Q: What are the two sequences?

A: The target is a DUF3906 domain-containing protein from Bacillaceae, possibly just one domain of it: MNTYRIQMNCGQIAYLCDFFSQYEDEQIQTVLLSANRVQAVFEAKTPLDIEEAVKHLKQVFQLSKFGPGLYFTIKNM

The starting binder is an antibody Fv: VH: QVQLQESGPGLVKPSETLSLTCTVSGSPLSLLTIHWVRQPPGKGLEGLGVIRVVGNTRYNSALMSRVTISKDNSKSQVSLKMSSLTAADTAVYYCARGLDYKGMDVWGQGTTVTVSS VL: DIQMTQSPSSLSASLGDRVTISCSASQGIGNYLNWYQQKPDGTVKLLIYYTSKLQSGVPSRFSGSGSGTDYTLTISSLQPEDIATYYCQQSYGYIYTFGGGTKLEIK

Computed backbone of the complex, before any changes:
């Protein structure tokens, strides 16, 4: 089980906060640590390595109701 | 754990402005999205609006001309103001923490507001 | 705003009965459908989120299903503590909206 700090950026960051503030699936848990107008930092707990974890987070948000309409980035801190 | 508690006047007069406060504890308000929801006597739940993490707001389209939601992160308080009150605004008012994936997973106890002359 | 229609508005059933409550949205909501229980004292709690996922601490006799515009809450074996009003709610739109509620009573 790995713990990562994940930075997300989006002009509509509130929607990523709403999605990832306390998110959990079979692969990953995320909790919101901080946010400003365009950036949020999350703690992620997962058995995935960092590259797979970032890829998974991008996929689950992209398939959500807001993902297709938003430009966003997700990266390891 | 996040805890929410509503407060405000129990009785207000028609045509006045309602002012309610939701006090947040157990987590910084700056990390939370807060909704206001009301329930008239004998009726269902009605969402009034939301204030999101960075302060952006959205309102129920039927009420948006009369409702304002704001917050003060340093006081951990979310405010609801509703103008031009009528007897139809008599209700229990709740605040709730909203998560897009989980909906409203934390609720306050509610505060009763009666609009009467 | 997305309208939610819930049926029945009230329901009376016996202990042990299987209870089904329906909820319909005015447009597709992508499984962003949640169910809440409101006890007679006014306390509201989340039961089910994202159509079928059980909130922590909720008994397994509660289940949810559906897709698109049509969703269902099921109580597999009604217990005395299930006396409550149940609400569906969509969290797809920018404003969350509720169904009209189903008041559940035990005969």
């Amino acid at each position: 089980m790995n713990t990562y700090r994940i930075q997300m950026n989006c002009g509509q960051i509130a929607y990523l906060c709403d999605f990832f503030s306390q998110y959990e699936d079979e692969q990953i848990q995320t909790v919101l640590l901080s946010a400003n107008r365009v950036q949020a930092v999350f703690e992620a707990k997962t058995p995935l390595d960092i590259e797979e974890a970032v890829k998974h987070l991008k996929q689950v948000f992209q398939l959500s109701k807001f993902g297709p309409g938003l430009y966003f980035t997700i990266k390891n801190m | 754990q996040v805890q929410l508690q509503e407060s405000g006047p129990g009785l207000v007069k028609p045509s006045e402005t309602l002012s309610l406060t939701c006090t947040v504890s157990g987590s910084p308000l700056s990390l939370l999205t807060i909704h206001w929801v009301r329930q008239p006597p004998g009726k269902g739940l009605e969402g009034l609006g939301v204030i999101r993490v960075v302060g952006n707001t959205r309102y129920n389209s039927a009420l948006m001309s009369r409702v304002t939601i704001s917050k003060d992160n340093s006081k951990s308080q979310v405010s609801l103001k509703m103008s031009s009150l009528t007897a139809a605004d008599t209700a229990v008012y709740y605040c709730a923490r909203g998560l897009d994936y989980k909906g409203m997973d934390v609720w306050g106890q509610g505060t009763t507001v009666t609009v009467s002359s | 705003d997305i309208q939610m229609t819930q049926s029945p508005s009230s329901l009376s059933a016996s202990l042990g009965d299987r209870v089904t409550i329906s909820c319909s949205a005015s447009q597709g909501i992508g499984n962003y459908l949640n169910w809440y229980q409101q006890k007679p004292d006014g306390t509201v709690k989340l039961l089910i989120y994202y159509t079928s996922k059980l909130q922590s601490g909720v008994p397994s006799r509660f289940s949810g299903s559906g897709s698109g515009t049509d969703y269902t809450l099921t109580i597999s074996s009604l217990q005395p503590e299930d006396i409550a009003t149940y609400y569906c709610q969509q969290s797809y739109g920018y404003i969350y909206t509720f169904g009209g509620g189903t008041k559940l009573e035990i005969k």

Q: Where is the site?

A: It covers the target's helical stretch from Ile13 to Ser21, strand residues Gln22 to Asp25 and Leu32 to Ala35, and loop residues Asn36, Arg37 and Ser64 to Phe66. Binder residues are marked HC or LC, for heavy or light chain, and unmarked ones are the target's. Numbering is sequential along each chain, with no antibody scheme. All structures and binding effects here are computed, not measured. Each variant is made from the reference, the best design so far, and compared with it.

Q: HC Arg97 hydrogen-bonds to Gln22, HC Gly98 has no steady contact, and LC Tyr32 rests against Lys65. Is combining HC R97P, HC G98A and LC Y32R predicted to improve binding, or is it a liability?

A: It's a severe liability, with no reliable bound structure predicted. Proline cannot make the arginine's hydrogen bond, and LC Arg32 brings positive charge toward Lys65, but this variant cannot separate the causes.

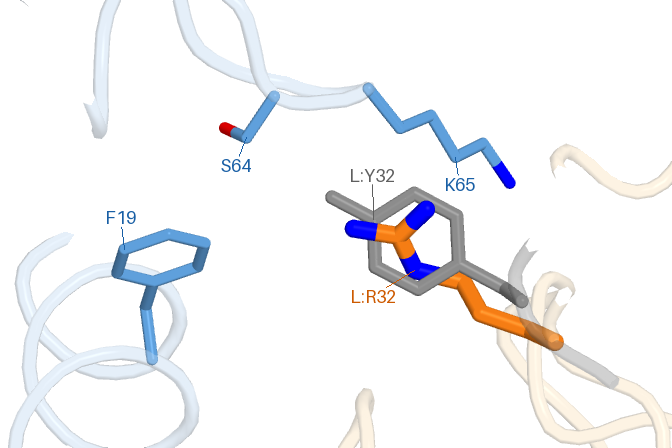
LC Y32R near target Phe19, Ser64 and Lys65, with the old side chain gray, the new one orange and target residues blue. Each close-up shows one of several predicted models, with close polar atoms joined by dashes; only those that persist from model to model count as bonds in the text.

Q: LC Tyr92 lies against Lys65 and hydrogen-bonds to it through its own backbone. Judge LC Y92F: does predicted binding drop?

A: No, it holds about steady. Phenylalanine keeps both interactions, suggesting the hydroxyl is dispensable. Elsewhere, HC Arg52 leaves Tyr15 and HC Arg97 loses its bond to Gln22, at little apparent cost.

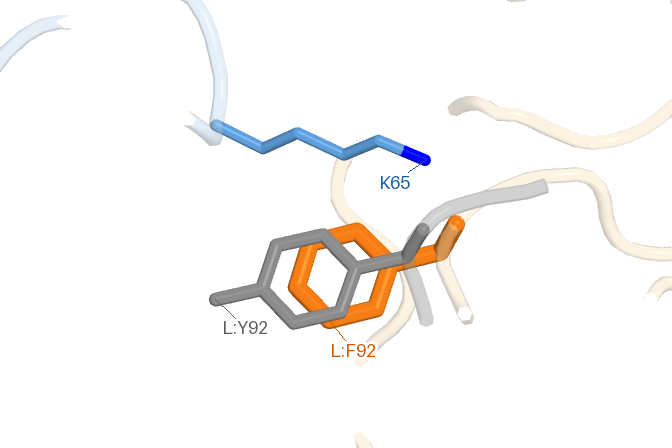
LC Y92F beside target Lys65.

Q: HC Asp100 forms a salt bridge with Lys65 and sits against Asp18, the two backbones hydrogen-bonded. HC Lys102 grazes Gln22, and LC Tyr92 holds Lys65. Claim: HC D100S, HC K102P and LC Y92N together make a better predicted binder. Agree or disagree?

A: Disagree; it is predicted to bind far worse, and its placement becomes uncertain. Serine gives up the salt bridge, asparagine removes a ring beside Lys65, and proline may distort CDR-H3. Any of these could contribute.

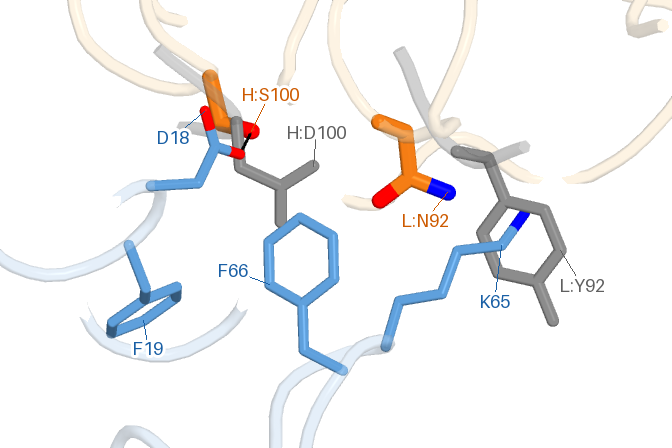
HC D100S and LC Y92N with target Asp18, Phe19, Lys65 and Phe66.

Q: HC Asn56 brushes Ala14, HC Lys102 grazes Gln22, and LC Tyr94 nestles against Tyr15 and Phe66. Do HC N56L, HC K102N and LC Y94I help predicted binding, or hurt it?

A: Neither; the set is roughly neutral. HC Asn102 meets Gln22 and hydrogen-bonds to its backbone, while HC Leu56 only skims Ala14 and Tyr15. LC Ile94 keeps just a faint touch on Phe66. HC Leu99 settles against Asp18 and Ser21, but HC Asp100 loses its backbone pairing with Asp18. Gains and losses may cancel, and the starting design remains the reference.

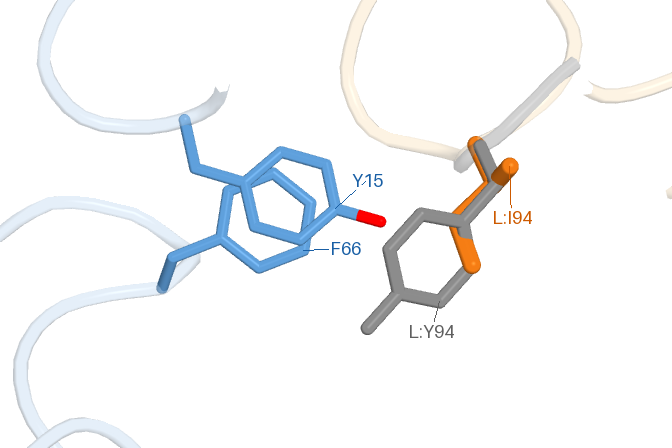
LC Y94I with target Tyr15 and Phe66.

Q: HC D100L alone replaces the aspartate that links Asp18 and Lys65. Does predicted binding drop?

A: Yes, steeply, and no dependable complex emerges. Leucine cannot pair with the lysine's charge, and it puts a greasy group in a polar spot. The serine variant also lacked this carboxylate, so the salt bridge probably matters.

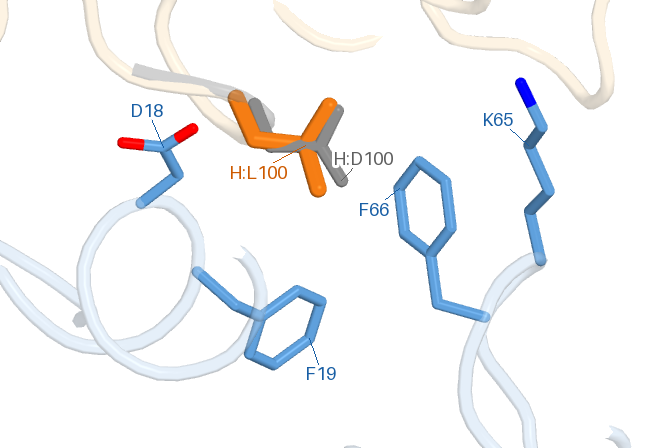
HC D100L among target Asp18, Phe19, Lys65 and Phe66.

Q: LC Y32R by itself replaces the ring resting against Lys65. Claim: it beats the reference in predicted binding. Agree or disagree?

A: Disagree; it is predicted to be far worse, with no settled position on the target. The likely cause is trading a supporting ring for a charge that repels lysine. This change could explain the first variant's result, though it doesn't clear the two HC changes made there.

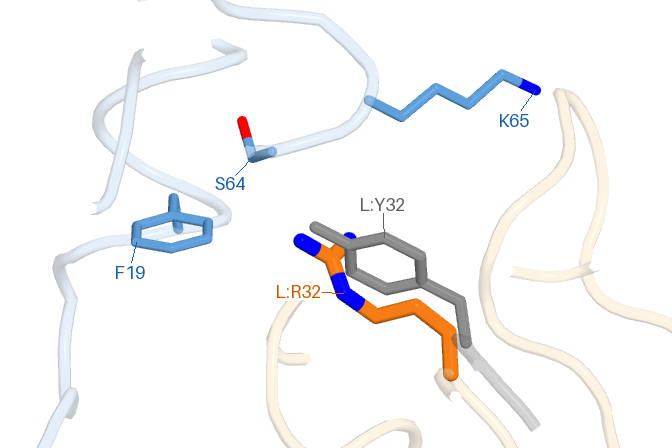
LC Y32R with target Phe19, Ser64 and Lys65.

Q: HC Arg58 lightly touches Tyr15, HC Leu99 skims Asp18, Ser21 and Gln22, and HC Tyr101 leans on Tyr23. Are HC R58H, HC L99E and HC Y101D a predicted improvement, or a liability?

A: A large liability; the modelled complex becomes unreliable. Two new acids flank HC Asp100 and face a surface carrying Asp18 and Glu24. Repulsion is plausible, although no change is tested alone.

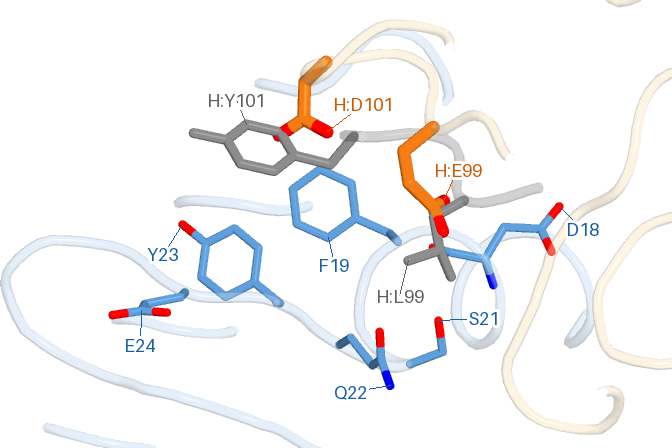
HC Y101D and HC L99E near target Asp18, Phe19 and Ser21 to Glu24.

Q: HC Thr33 hydrogen-bonds to Asp18. Judge HC T33R: does predicted binding fall?

A: Yes, it falls sharply, leaving no trustworthy binding mode. Arginine complements aspartate in charge, but threonine already reaches Asp18, and HC Arg52 already pairs with it. A long side chain probably has no room.

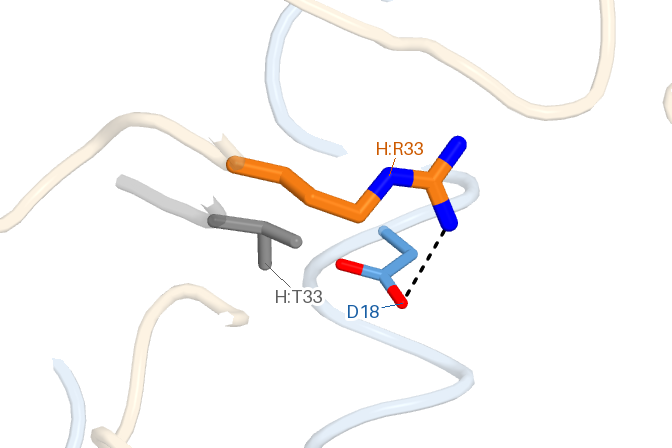
HC T33R beside target Asp18.

Q: HC Leu31 sits against Leu32, Leu33 and Ser34, HC Arg97 bonds to Gln22, and LC Tyr92 holds Lys65. Claim: HC L31E, HC R97K and LC Y92I give a better predicted binder. Agree or disagree?

A: Disagree; predicted binding is much worse, with no clear docking position. Glutamate seems ill suited to a leucine-rich patch, but the other two changes may share the blame.

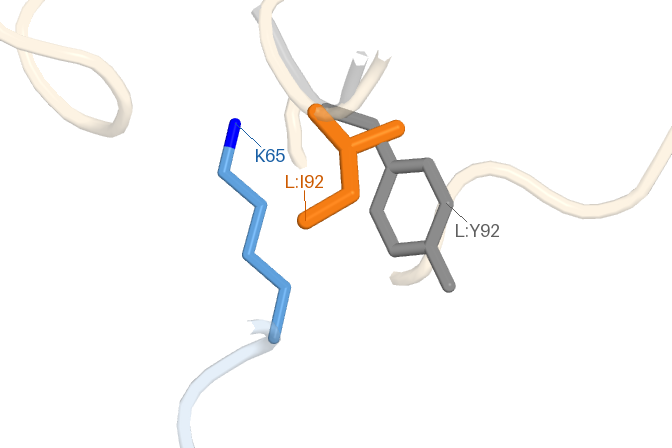
LC Y92I near target Lys65, overlaid on the reference's pose.

Q: LC Y92R replaces that same tyrosine against Lys65. Is it expected to improve binding, or is it a liability?

A: It improves predicted binding and becomes the reference. LC Arg92 keeps the backbone hydrogen bond and still lies along Lys65, while its side chain now bonds to the lysine's backbone. HC Asp100 also gains contact with Phe19. Arginine's length probably lets it reach the main chain while keeping the two positive charges apart.

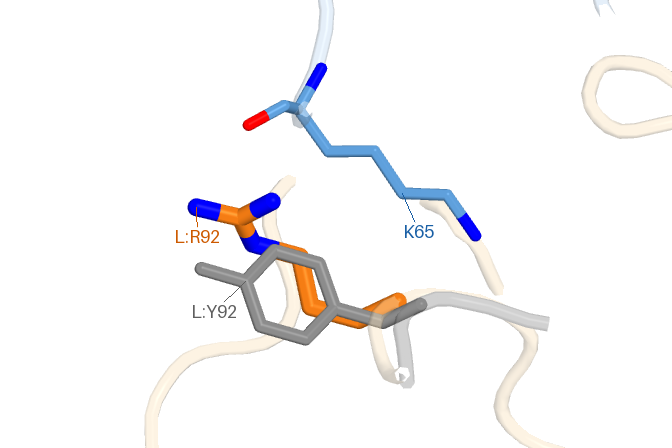
LC Y92R beside target Lys65.

Q: LC R92T shortens the side chain that reaches the backbone of Lys65. Does predicted binding drop?

A: Yes, it drops. Threonine touches Lys65 and hydrogen-bonds to it, but both of arginine's backbone-involving bonds disappear. HC Asp100 loses its salt bridge and sits close to like-charged Asp18, and LC Tyr32 loses a bond to the Lys65 backbone. The whole grip on the lysine seems to loosen.

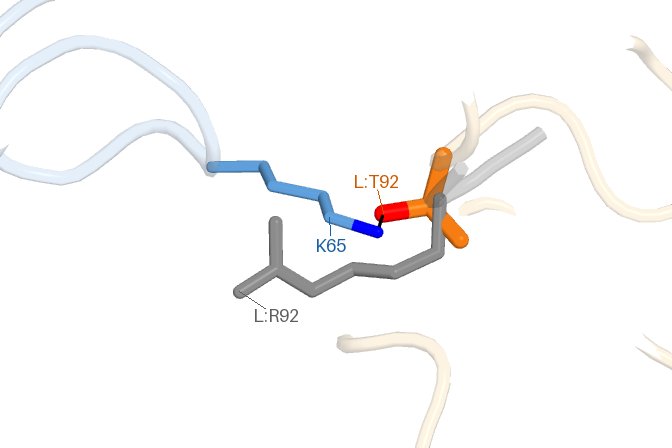
LC R92T beside target Lys65.

Q: HC Leu99 skims Asp18, Ser21 and Gln22, HC Tyr101 leans on Tyr23, and the backbone of LC Ser91 bonds to Lys65. Claim: HC L99S, HC Y101S and LC S91N make a better predicted binder. Agree or disagree?

A: Agree, it is predicted to bind better, and all three carry forward into the new reference. HC Ser101 still meets Tyr23, and now touches Phe19 and hydrogen-bonds to its backbone. HC Ser99 and LC Asn91 keep their predecessors' contacts. HC Lys102 gains a salt bridge with Glu24, and HC Arg97 closes on Gln22.

There are costs: HC Arg52 leaves Ala14 and Tyr15, HC Thr33 eases off Asp18, and HC Asp100 lies near that acid's charge. Small, neutral side chains may let CDR-H3 seat better where acids might be repelled, but no single change can take the credit.

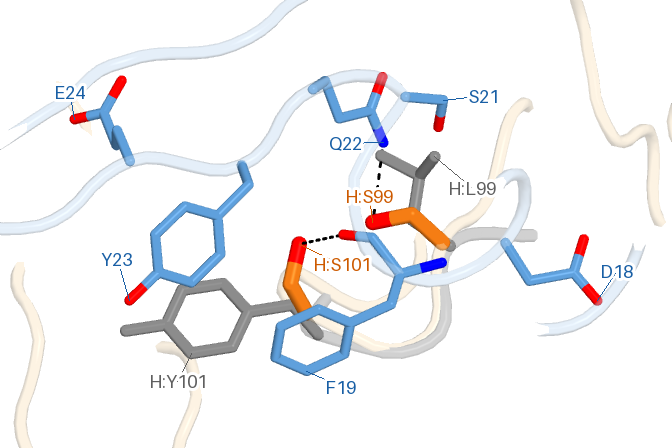
HC Y101S and HC L99S with target Asp18, Phe19 and Ser21 to Glu24.

Q: HC Val53 fits against Cys17 and Leu32, HC Gly98 grazes Gln22, and HC Lys102 pairs with Glu24. Do HC V53W, HC G98T and HC K102N help predicted binding, or hurt it?

A: They hurt it badly, and no convincing complex is predicted. Tryptophan may overfill the valine's niche, and threonine may strain a glycine position. HC K102N appeared in a neutral variant earlier, but now it removes a salt bridge, so it remains a suspect too.

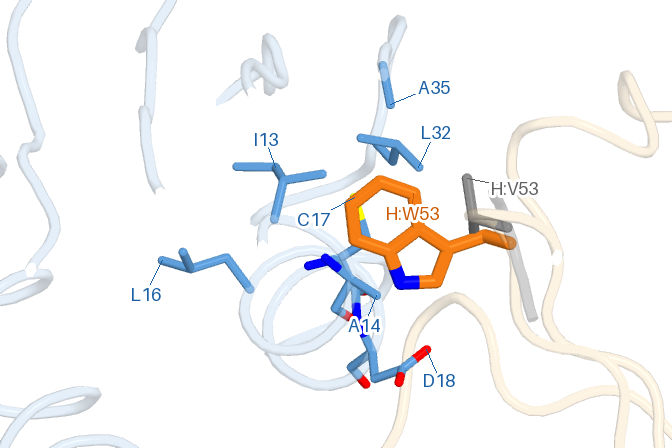
HC V53W, overlaid on the reference's pose, among target Ile13, Ala14, Leu16, Cys17, Asp18, Leu32 and Ala35.

Q: HC Arg52 lies against Asp18 and forms a salt bridge with it. Judge HC R52Y: does predicted binding drop?

A: No, it climbs, and this variant becomes the reference. The ring spreads over Ala14, Tyr15 and Asp18. HC Val54 gains Ile13 and Ala14, and HC Thr33 returns snugly to Asp18. Broader coverage of the helix apparently outweighs the lost salt bridge and the loosening of HC Asp100 from Asp18 and Phe19.

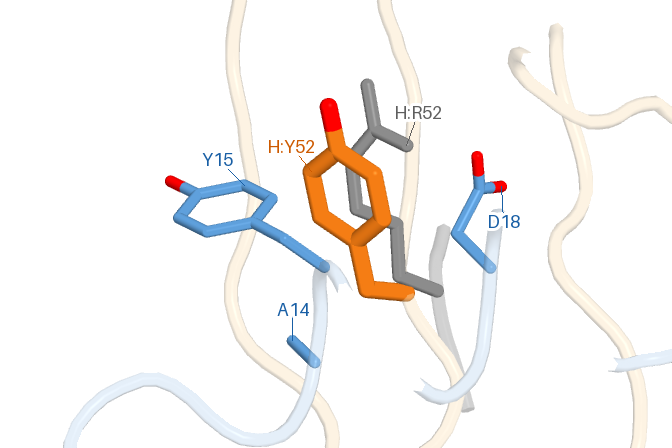
HC R52Y against target Ala14, Tyr15 and Asp18.

Q: In this reference, LC Arg92 lies along Lys65 and bonds to it through its own backbone. Claim: LC R92E is a better predicted binder. Agree or disagree?

A: Disagree; it is predicted to bind worse. Despite the opposite charges, no salt bridge forms. Glutamate keeps the backbone bond but no longer lies along Lys65, while HC Tyr52 leaves Tyr15 and HC Val54 leaves Ile13. Fit seems to matter more here than charge.

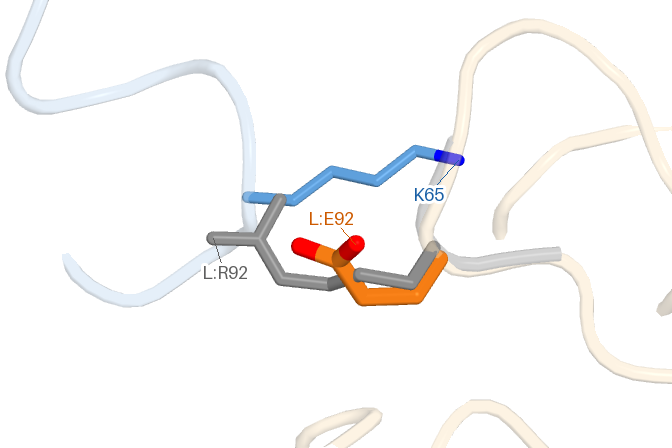
LC R92E beside target Lys65.

Q: HC Tyr52 covers Ala14, Tyr15 and Asp18, HC Val54 meets Ile13, Ala14 and Asn36, and LC Arg92 lies along Lys65. Are HC Y52D, HC V54W and LC R92H a predicted improvement, or a liability?

A: A liability, in the prediction. HC Trp54 extends to Ala35 and Arg37, and HC Asp100 regains its hold on Asp18 and Phe19. However, HC Asp52 has no steady contact and LC His92 keeps only the backbone bond. HC Thr33, HC Val53 and HC Arg58 also lose contacts with Asp18, Leu32 and Tyr15, respectively. Uncovering the helix probably contributes, but the individual effects are unresolved.

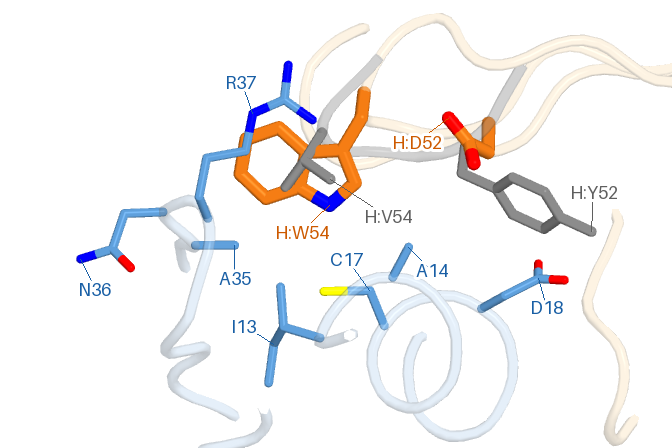
HC V54W and HC Y52D near target Ile13, Ala14, Cys17, Asp18 and Ala35 to Arg37.

Q: Which design is best overall?

A: The one carrying HC R52Y, HC L99S, HC Y101S, LC S91N and LC Y92R. It has a confidently modelled interface and is predicted to bind far better than the start: VH: QVQLQESGPGLVKPSETLSLTCTVSGSPLSLLTIHWVRQPPGKGLEGLGVIYVVGNTRYNSALMSRVTISKDNSKSQVSLKMSSLTAADTAVYYCARGSDSKGMDVWGQGTTVTVSS VL: DIQMTQSPSSLSASLGDRVTISCSASQGIGNYLNWYQQKPDGTVKLLIYYTSKLQSGVPSRFSGSGSGTDYTLTISSLQPEDIATYYCQQNRGYIYTFGGGTKLEIK

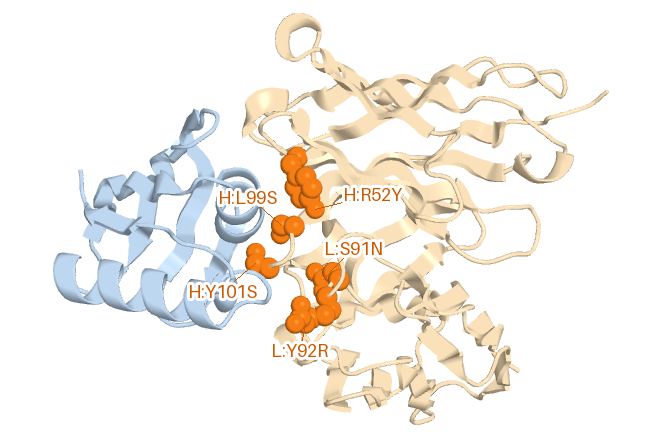
The whole final complex, with the target pale blue, the binder pale orange and side chains that differ from the start as orange spheres.

Q: What does this target want from a binder?

A: The predictions favor surrounding Lys65 with an acid at HC 100, a tyrosine at LC 32, backbone hydrogen bonds from LC 91 to 93, and an arginine lying alongside at LC 92. On the helix they favor an aromatic ring at HC 52 and the small, hydrogen-bonding HC Thr33 at Asp18.

With less certainty, they favor serines at HC 99 and 101, alongside LC Asn91. The best model also keeps HC Arg97 at Gln22, HC Lys102 at Glu24, LC Tyr94 against Tyr15 and Phe66, and compact hydrophobic residues at HC 31, 53 and 54.

They argue against arginine at HC 33 or LC 32, leucine at HC 100, and threonine or glutamate at LC 92. Extra acids near Asp18, prolines in CDR-H3 and bulk at HC 53 are suspect, though seen only in combinations. An opposite charge alone does not ensure a predicted gain; the side chain also has to fit.